The starting design is a 64-residue minibinder that lays its third helix against an HTH gntR-type domain-containing protein from the Terrabacteria group. All structures and outcomes here come from a computer model, and real binding may differ.

Target: MLDDSKPLFVAVAEQIEDGILDGSYPEDAAVPSTNELAAFLRINPATAGKGLGLLVDAGVLIKRRGIGMFVAPGARAALRERRKLAFEDQFIAPLLREAAALGISPAELANMITKEVAR

Starting binder: SAEEAVEEAARLVEEAERSDDPEEVERLYERAERLVERHRRNPRLYARLTHLLFRIWRRLQELQ

In silico complex, binder last:
Amino acid sequence: MLDDSKPLFVAVAEQIEDGILDGSYPEDAAVPSTNELAAFLRINPATAGKGLGLLVDAGVLIKRRGIGMFVAPGARAALRERRKLAFEDQFIAPLLREAAALGISPAELANMITKEVAR
Amino acid sequence: SAEEAVEEAARLVEEAERSDDPEEVERLYERAERLVERHRRNPRLYARLTHLLFRIWRRLQELQ
Repeated sequence: MLDDSKPLFVAVAEQIEDGILDGSYPEDAAVPSTNELAAFLRINPATAGKGLGLLVDAGVLIKRRGIGMFVAPGARAALRERRKLAFEDQFIAPLLREAAALGISPAELANMITKEVAR
Repeated sequence: SAEEAVEEAARLVEEAERSDDPEEVERLYERAERLVERHRRNPRLYARLTHLLFRIWRRLQELQ
């Protein structure tokens, strides 16, 4: 269930972020507890906690003592904007490097993207 | 398609959250789990379906 090409606690944080982006966790909604995540994902509770902690530190989640962690106001929009800023480096640059390695021209690549959008 | 997979998973969640029968919810969980695994090569879809699977898992915990 988690991407194992990166540290496990980062993968946990990204899974919660994906849920915020796709609407699974609306603003002000509670996210899964550390113990629920650990049980569901079959991971160490300390790892689940570290992942959630990254999101609290980043202001994506708000910790309400004794109650849990909740999606911060404006978190979805801020997260979307942050992901857009990183999009070129994380997806476009690797795509262009691979296309060049395979001899796929810019025009050919543009057609492939257009075809995929129409699917 | 990705849209069809999400719609199917959402229907399973709706059924599970309405059900008070742990055996029915367990069967719905198994169906959703297979759906999630079918899309493991699409990371964004896999993650989205996994959040839906978690909702069924949570319902099952509530009934046990």

At one end of that helix, binder Y46 holds target M1, while binder A47 and R48 rest on target D18 and D22. In the middle, binder H51 hydrogen bonds to target Q15, G19 and Y25. Binder T50, L53, F54 and W57 gather around target F40, and binder R58 forms a salt bridge with target E36. Each mutant is made from the best design so far, the template, and compared with it.

## Positions 54 and 57

Would you order a mutant with F to E at position 54 and W to F at position 57? Binding is predicted to drop sharply. In the template, binder F54 lies on target P32, E36 and F40, and binder W57 covers target E36, A39 and F40. The mutant has no reliable pose. A carboxylate beside target E36 is a plausible cause, though the smaller ring at 57 may contribute.

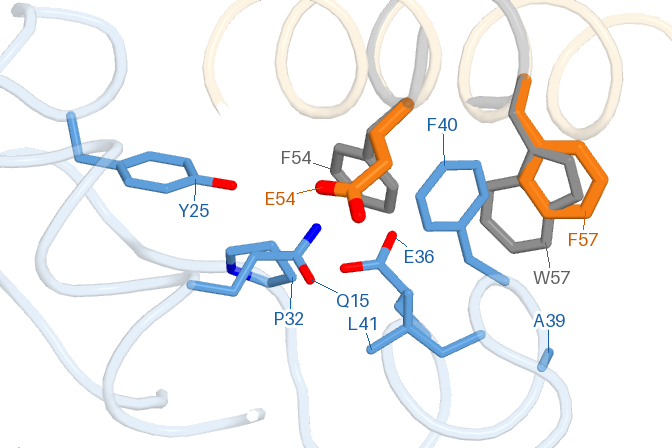
F to E at 54 and W to F at 57, laid onto the template's pose near target P32, E36 and F40, with old side chains gray, new ones orange and target residues blue. Each close-up shows one of several predicted models, with close polar atoms joined by dashes; some don't hold up in repeat predictions, and the text doesn't count them.

## Positions 48 and 53

Is the binder worse with R to K at position 48 and L to V at position 53? No, it is expected to bind about the same. Binder K48 still rests on target D22 and adds a hydrogen bond to its backbone, while V53 still reaches target F40. Both swaps conserve the chemistry, and the template stays.

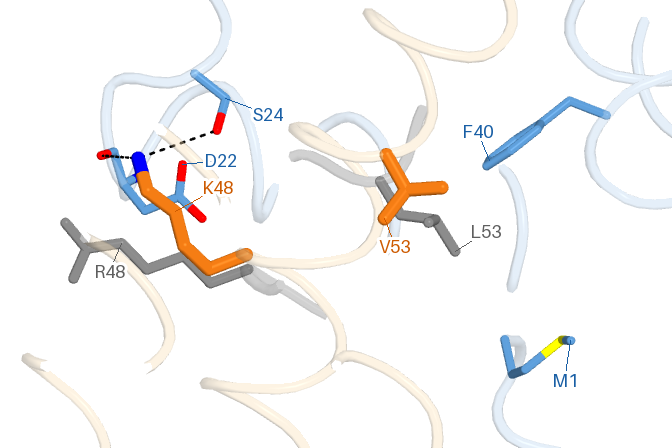
R to K at 48 and L to V at 53, with target D22 and F40.

## Positions 29 and 54

How well does it bind after Y to E at position 29 and F to Y at position 54? Probably less well, the model says. Binder Y29, on the second helix, only grazes target F40, whereas F54 sits squarely on it. Both swaps add polarity near that ring, and no dependable pose emerges.

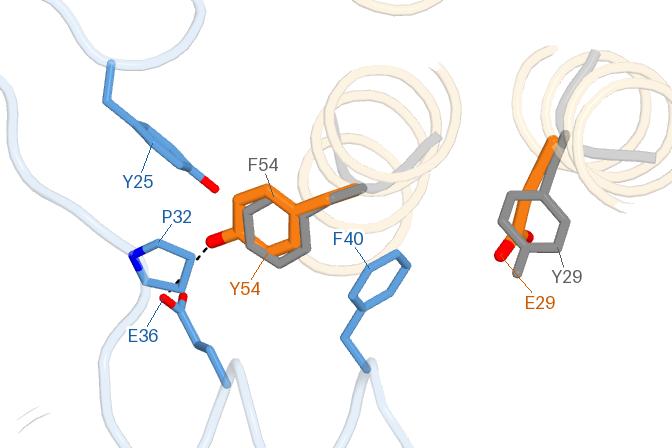
Y to E at 29 and F to Y at 54, with target P32, E36 and F40.

## Positions 47 and 53

Do A to H at position 47 and L to T at position 53 strengthen or weaken binding? Neither, by prediction. Binder H47 reaches target Q15 as well as D18, and T53 stays on target F40, but binder R48 loses touch with target D22. Gain and loss may cancel, and we keep the template.

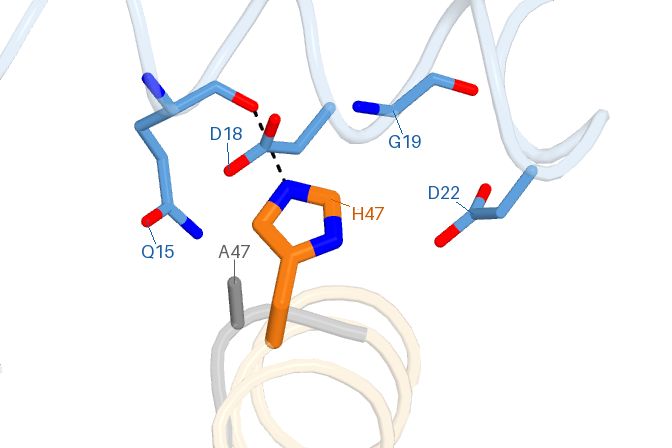
A to H at 47, with target Q15, D18 and D22.

## Position 48

Does R to H at position 48 make a poorer binder? No, computed binding is about level, so the swap is not kept. Histidine leans on target D22 as arginine does, suggesting that a full positive charge is unnecessary here.

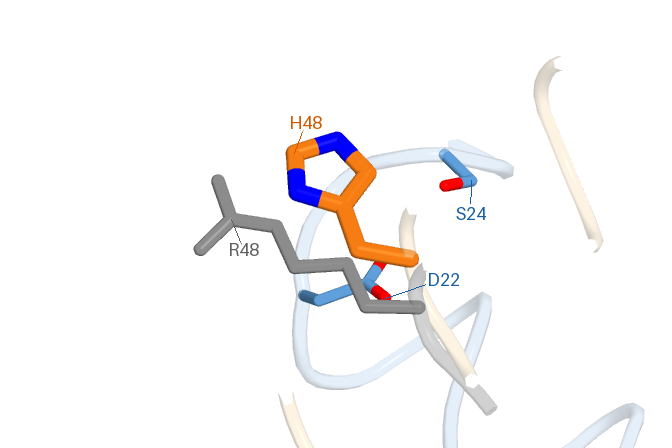
R to H at 48, with target D22 and S24.

## Position 54

What should we expect from F to L at position 54? Far weaker predicted binding. The fit against target P32, E36 and F40 gives way to an uncertain pose. Leucine is hydrophobic too, so this lone swap suggests that the site needs the broad, flat ring.

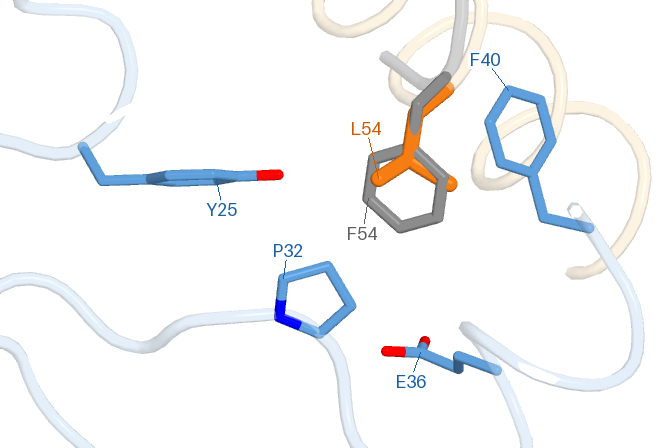
F to L at 54, with target Y25, P32, E36 and F40.

## Positions 29, 47 and 54

Would you pick Y to F at position 29, A to E at position 47 and F to I at position 54 over the template? Modelled binding falls steeply, and the binder cannot be placed with confidence. Binder 54 loses its ring, and an acid replaces the alanine beside acidic target D18. Either could hurt, and the swap at 29 cannot be judged separately.

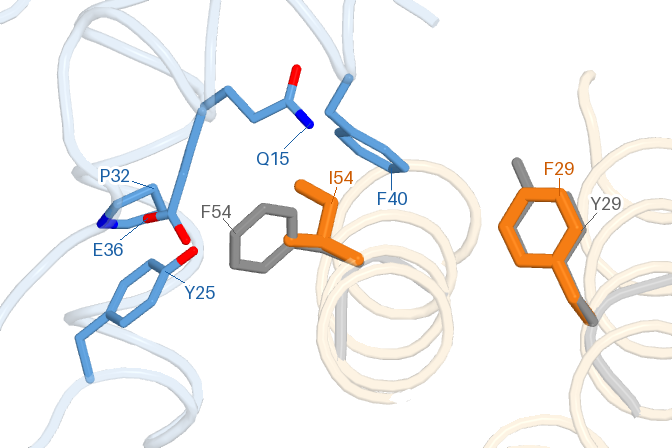
F to I at 54 and Y to F at 29, laid onto the template's pose near target P32, E36 and F40.

## Positions 46, 51 and 53

Does binding suffer with Y to W at position 46, H to M at position 51 and L to N at position 53? Yes, it is predicted to weaken, with no trustworthy pose. Methionine cannot reproduce the hydrogen bonds of binder H51, asparagine is a polar neighbor for target F40, and tryptophan changes the shape facing target M1. Any of these may be responsible.

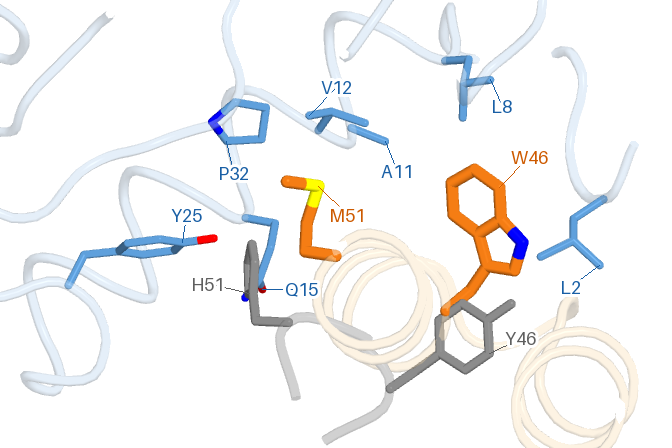
H to M at 51 and Y to W at 46, with target Q15 and Y25.

## Position 47

How does the binder fare after A to S at position 47? Probably better, according to the model. Alanine sits against target D18, while serine only brushes target Q15, D18 and D22. A small hydroxyl may suit these polar surroundings, but the contacts do not explain the gain. This mutant becomes the template.

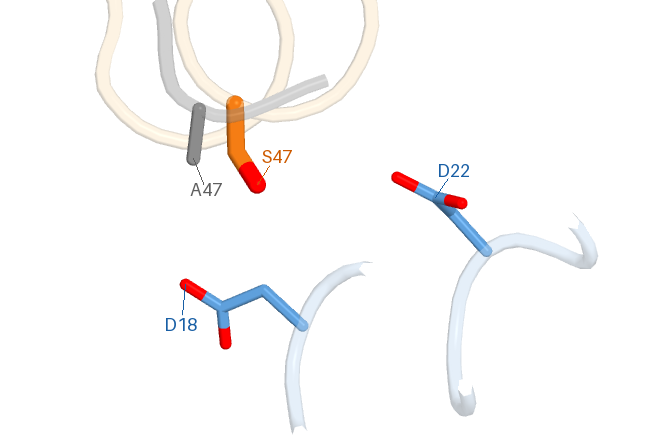
A to S at 47, with target D18 and D22.

## Position 54 on the new template

Does F to M at position 54 raise or lower binding? The prediction is a large drop, without a settled pose. Flexible methionine presumably cannot replace a rigid ring against target P32 and F40.

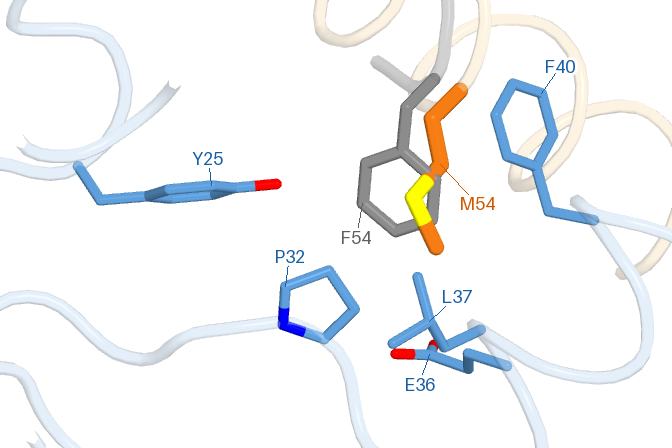
F to M at 54, with target P32, E36 and F40.

## Positions 53 and 54

Is a mutant with L to V at position 53 and F to M at position 54 worse than the template? Yes, its expected binding is far weaker. Both original residues touch target F40, and the mutant's placement is unresolved. Methionine alone does similar damage and valine is tolerated earlier, which points to position 54.

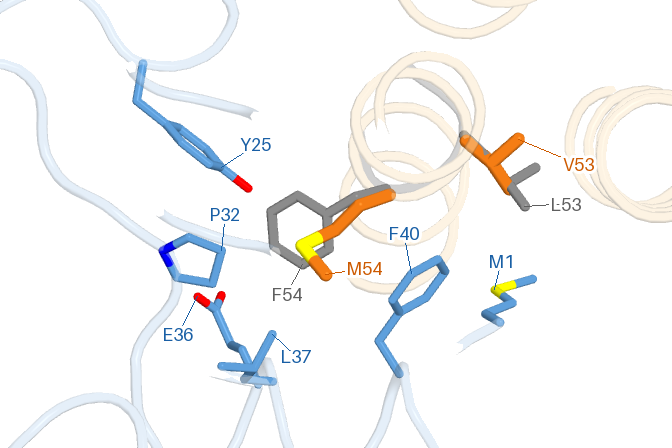
L to V at 53 and F to M at 54, with target P32 and F40.

## Positions 50 and 54

How well does it bind with T to S at position 50 and F to W at position 54? Much less well, by computation. Binder W54 still meets target P32, E36 and F40, while S50 keeps target M1 but lets go of F40. The lost methyl group or the bulkier ring may be at fault.

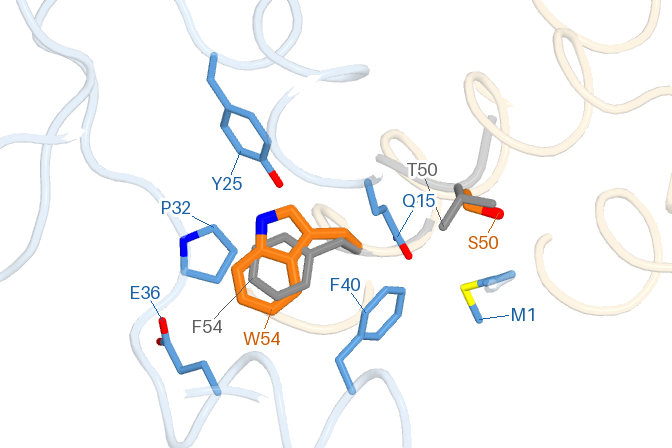
T to S at 50 and F to W at 54, with target M1, P32 and F40.

## A hydroxyl at position 54

Would you order F to Y at position 54 on its own? Predicted binding drops. Tyrosine stays on target P32 and F40 and hydrogen bonds to target E36, but the salt bridge from binder R58 to E36 disappears. Perhaps the hydroxyl competes for that carboxylate. New hydrogen bonds from binder S47 and H51 to target Q15 do not appear to compensate.

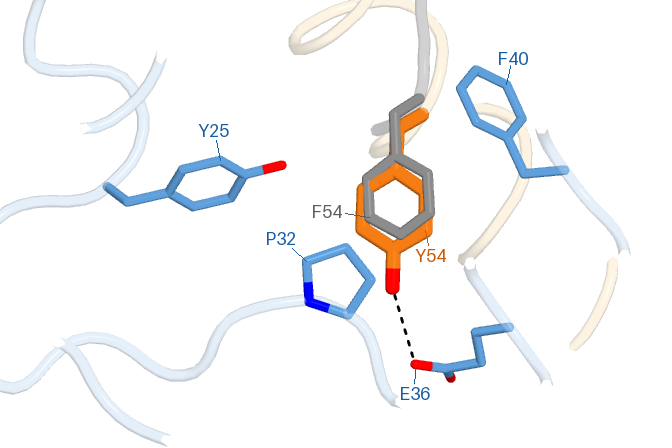
F to Y at 54, with target P32, E36 and F40.

## Positions 47 and 48

Do S to L at position 47 and R to Q at position 48 weaken the binder? Yes, greatly in the model, which finds no convincing pose. Leucine puts a greasy group among target Q15, D18 and D22, and glutamine removes the charge beside D22. Since histidine is tolerated at 48, leucine is the likelier culprit, though it is not tested alone.

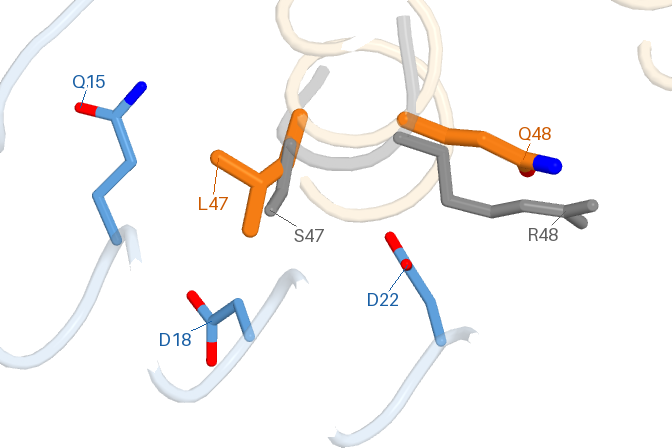
S to L at 47 and R to Q at 48, with target Q15, D18 and D22.

## Positions 54 and 57 again

With binder S47 in place, what comes of F to E at position 54 and W to F at position 57? Binding is expected to be far poorer. The pose is again uncertain, so serine evidently cannot offset disturbing the rings around target F40.

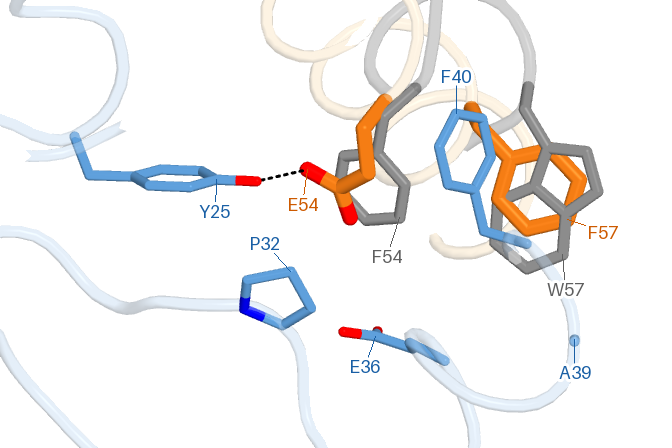
F to E at 54 and W to F at 57, with target E36, A39 and F40.

## Positions 53, 54 and 58

Is binding better or worse with L to F at position 53, F to L at position 54 and R to H at position 58? Much worse in the prediction, with no firm pose. A ring at 53 apparently cannot stand in for the one at 54, and histidine is ill suited to keep the salt bridge with target E36.

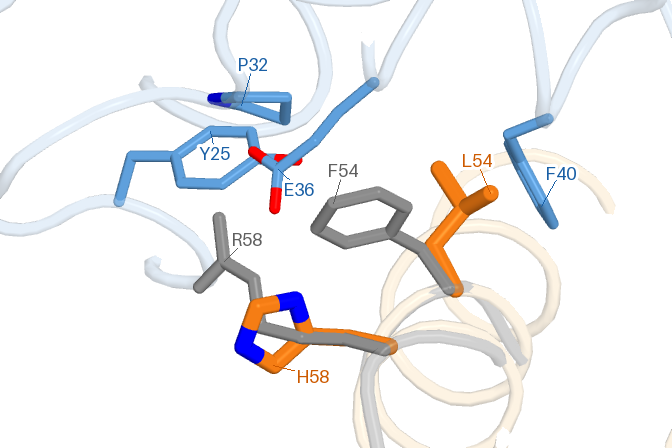
F to L at 54 and R to H at 58, laid onto the template's pose near target E36 and F40.

## Positions 46, 50 and 55

Do we lose binding with Y to K at position 46, T to I at position 50 and R to F at position 55? No, it is predicted to improve. Binder K46 keeps the hydrogen bond to the backbone of target M1, and I50 adds target Q15 to its contacts with M1 and F40. Binder F55 settles on target Y25, where arginine has no lasting partner, and binder S47 now hydrogen bonds to target Q15 and D18. Fuller hydrophobic packing may explain the gain, though no single swap can claim it. All three enter the template.

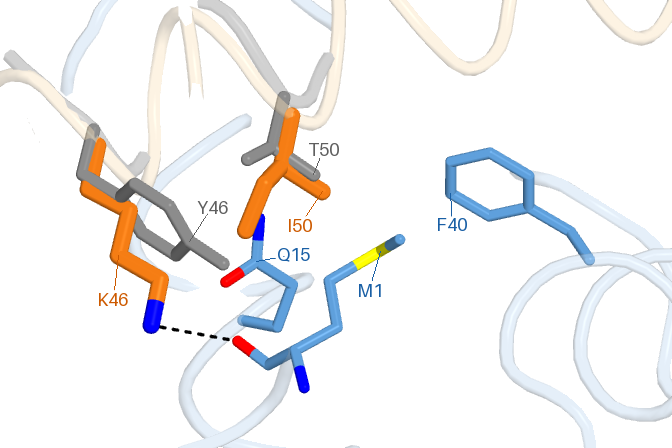
T to I at 50 and Y to K at 46, with target M1, Q15 and F40.

## Positions 54, 55 and 58

How strong is binding after F to A at position 54, F to L at position 55 and R to M at position 58? Probably far weaker, as modelled, and the pose is in doubt. The swaps remove the rings facing target F40 and Y25 and the charge facing target E36, so the loss may have several sources.

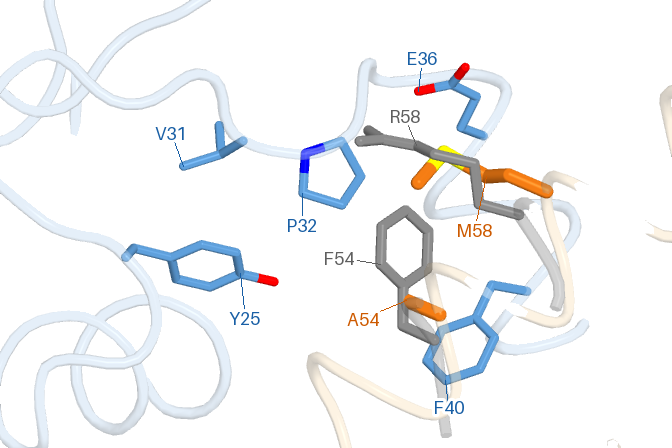
F to A at 54 and R to M at 58, with target P32, E36 and F40.

## Positions 48 and 51

Would you choose R to H at position 48 and H to N at position 51? Computed binding improves. Binder H48 stays on target D22. Binder N51 keeps hydrogen bonds to target Q15 and Y25 but gives up target G19 and S24. The swap at 48 is neutral on an earlier template, hinting that the compact amide helps, although fewer contacts hardly explain a gain. Both swaps are kept.

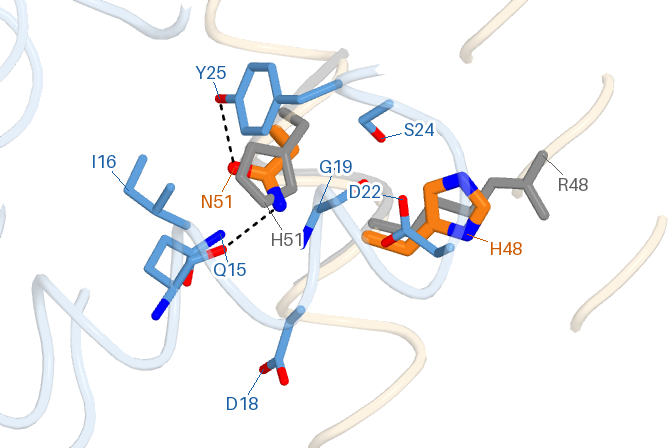
R to H at 48 and H to N at 51, with target Q15, D22 and Y25.

## What this target wants

This last mutant is the best overall, with a confidently modelled interface and far better predicted binding than the start.

Final binder: SAEEAVEEAARLVEEAERSDDPEEVERLYERAERLVERHRRNPRLKSHLINLLFFIWRRLQELQ

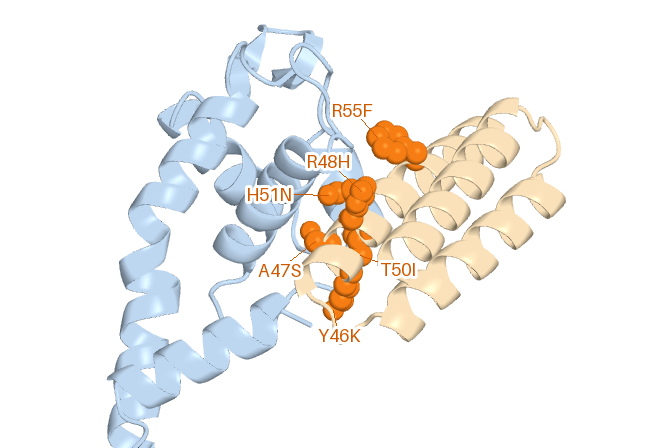
The final complex, with the target pale blue, the binder pale orange and side chains that differ from the start as orange spheres.

The predictions favor, above all, phenylalanine at binder position 54, against target P32, E36 and F40. Every mutant that replaces it fares worse, even with tyrosine. Binder W57 and R58 complete that patch, though neither is tested alone. Hydrophobic side chains at binder 50 and 55, isoleucine and phenylalanine, appear to suit target F40 and Y25.

Toward target Q15, D18 and Y25, the model prefers small hydrogen-bonding residues, serine at binder 47 and asparagine at 51. Binder positions 46, 48 and 53 accept some variety. The predictions argue against an aliphatic or acidic residue at 54 and, less firmly, against leucine or glutamate at 47, methionine at 51, and anything that disturbs the salt bridge to target E36.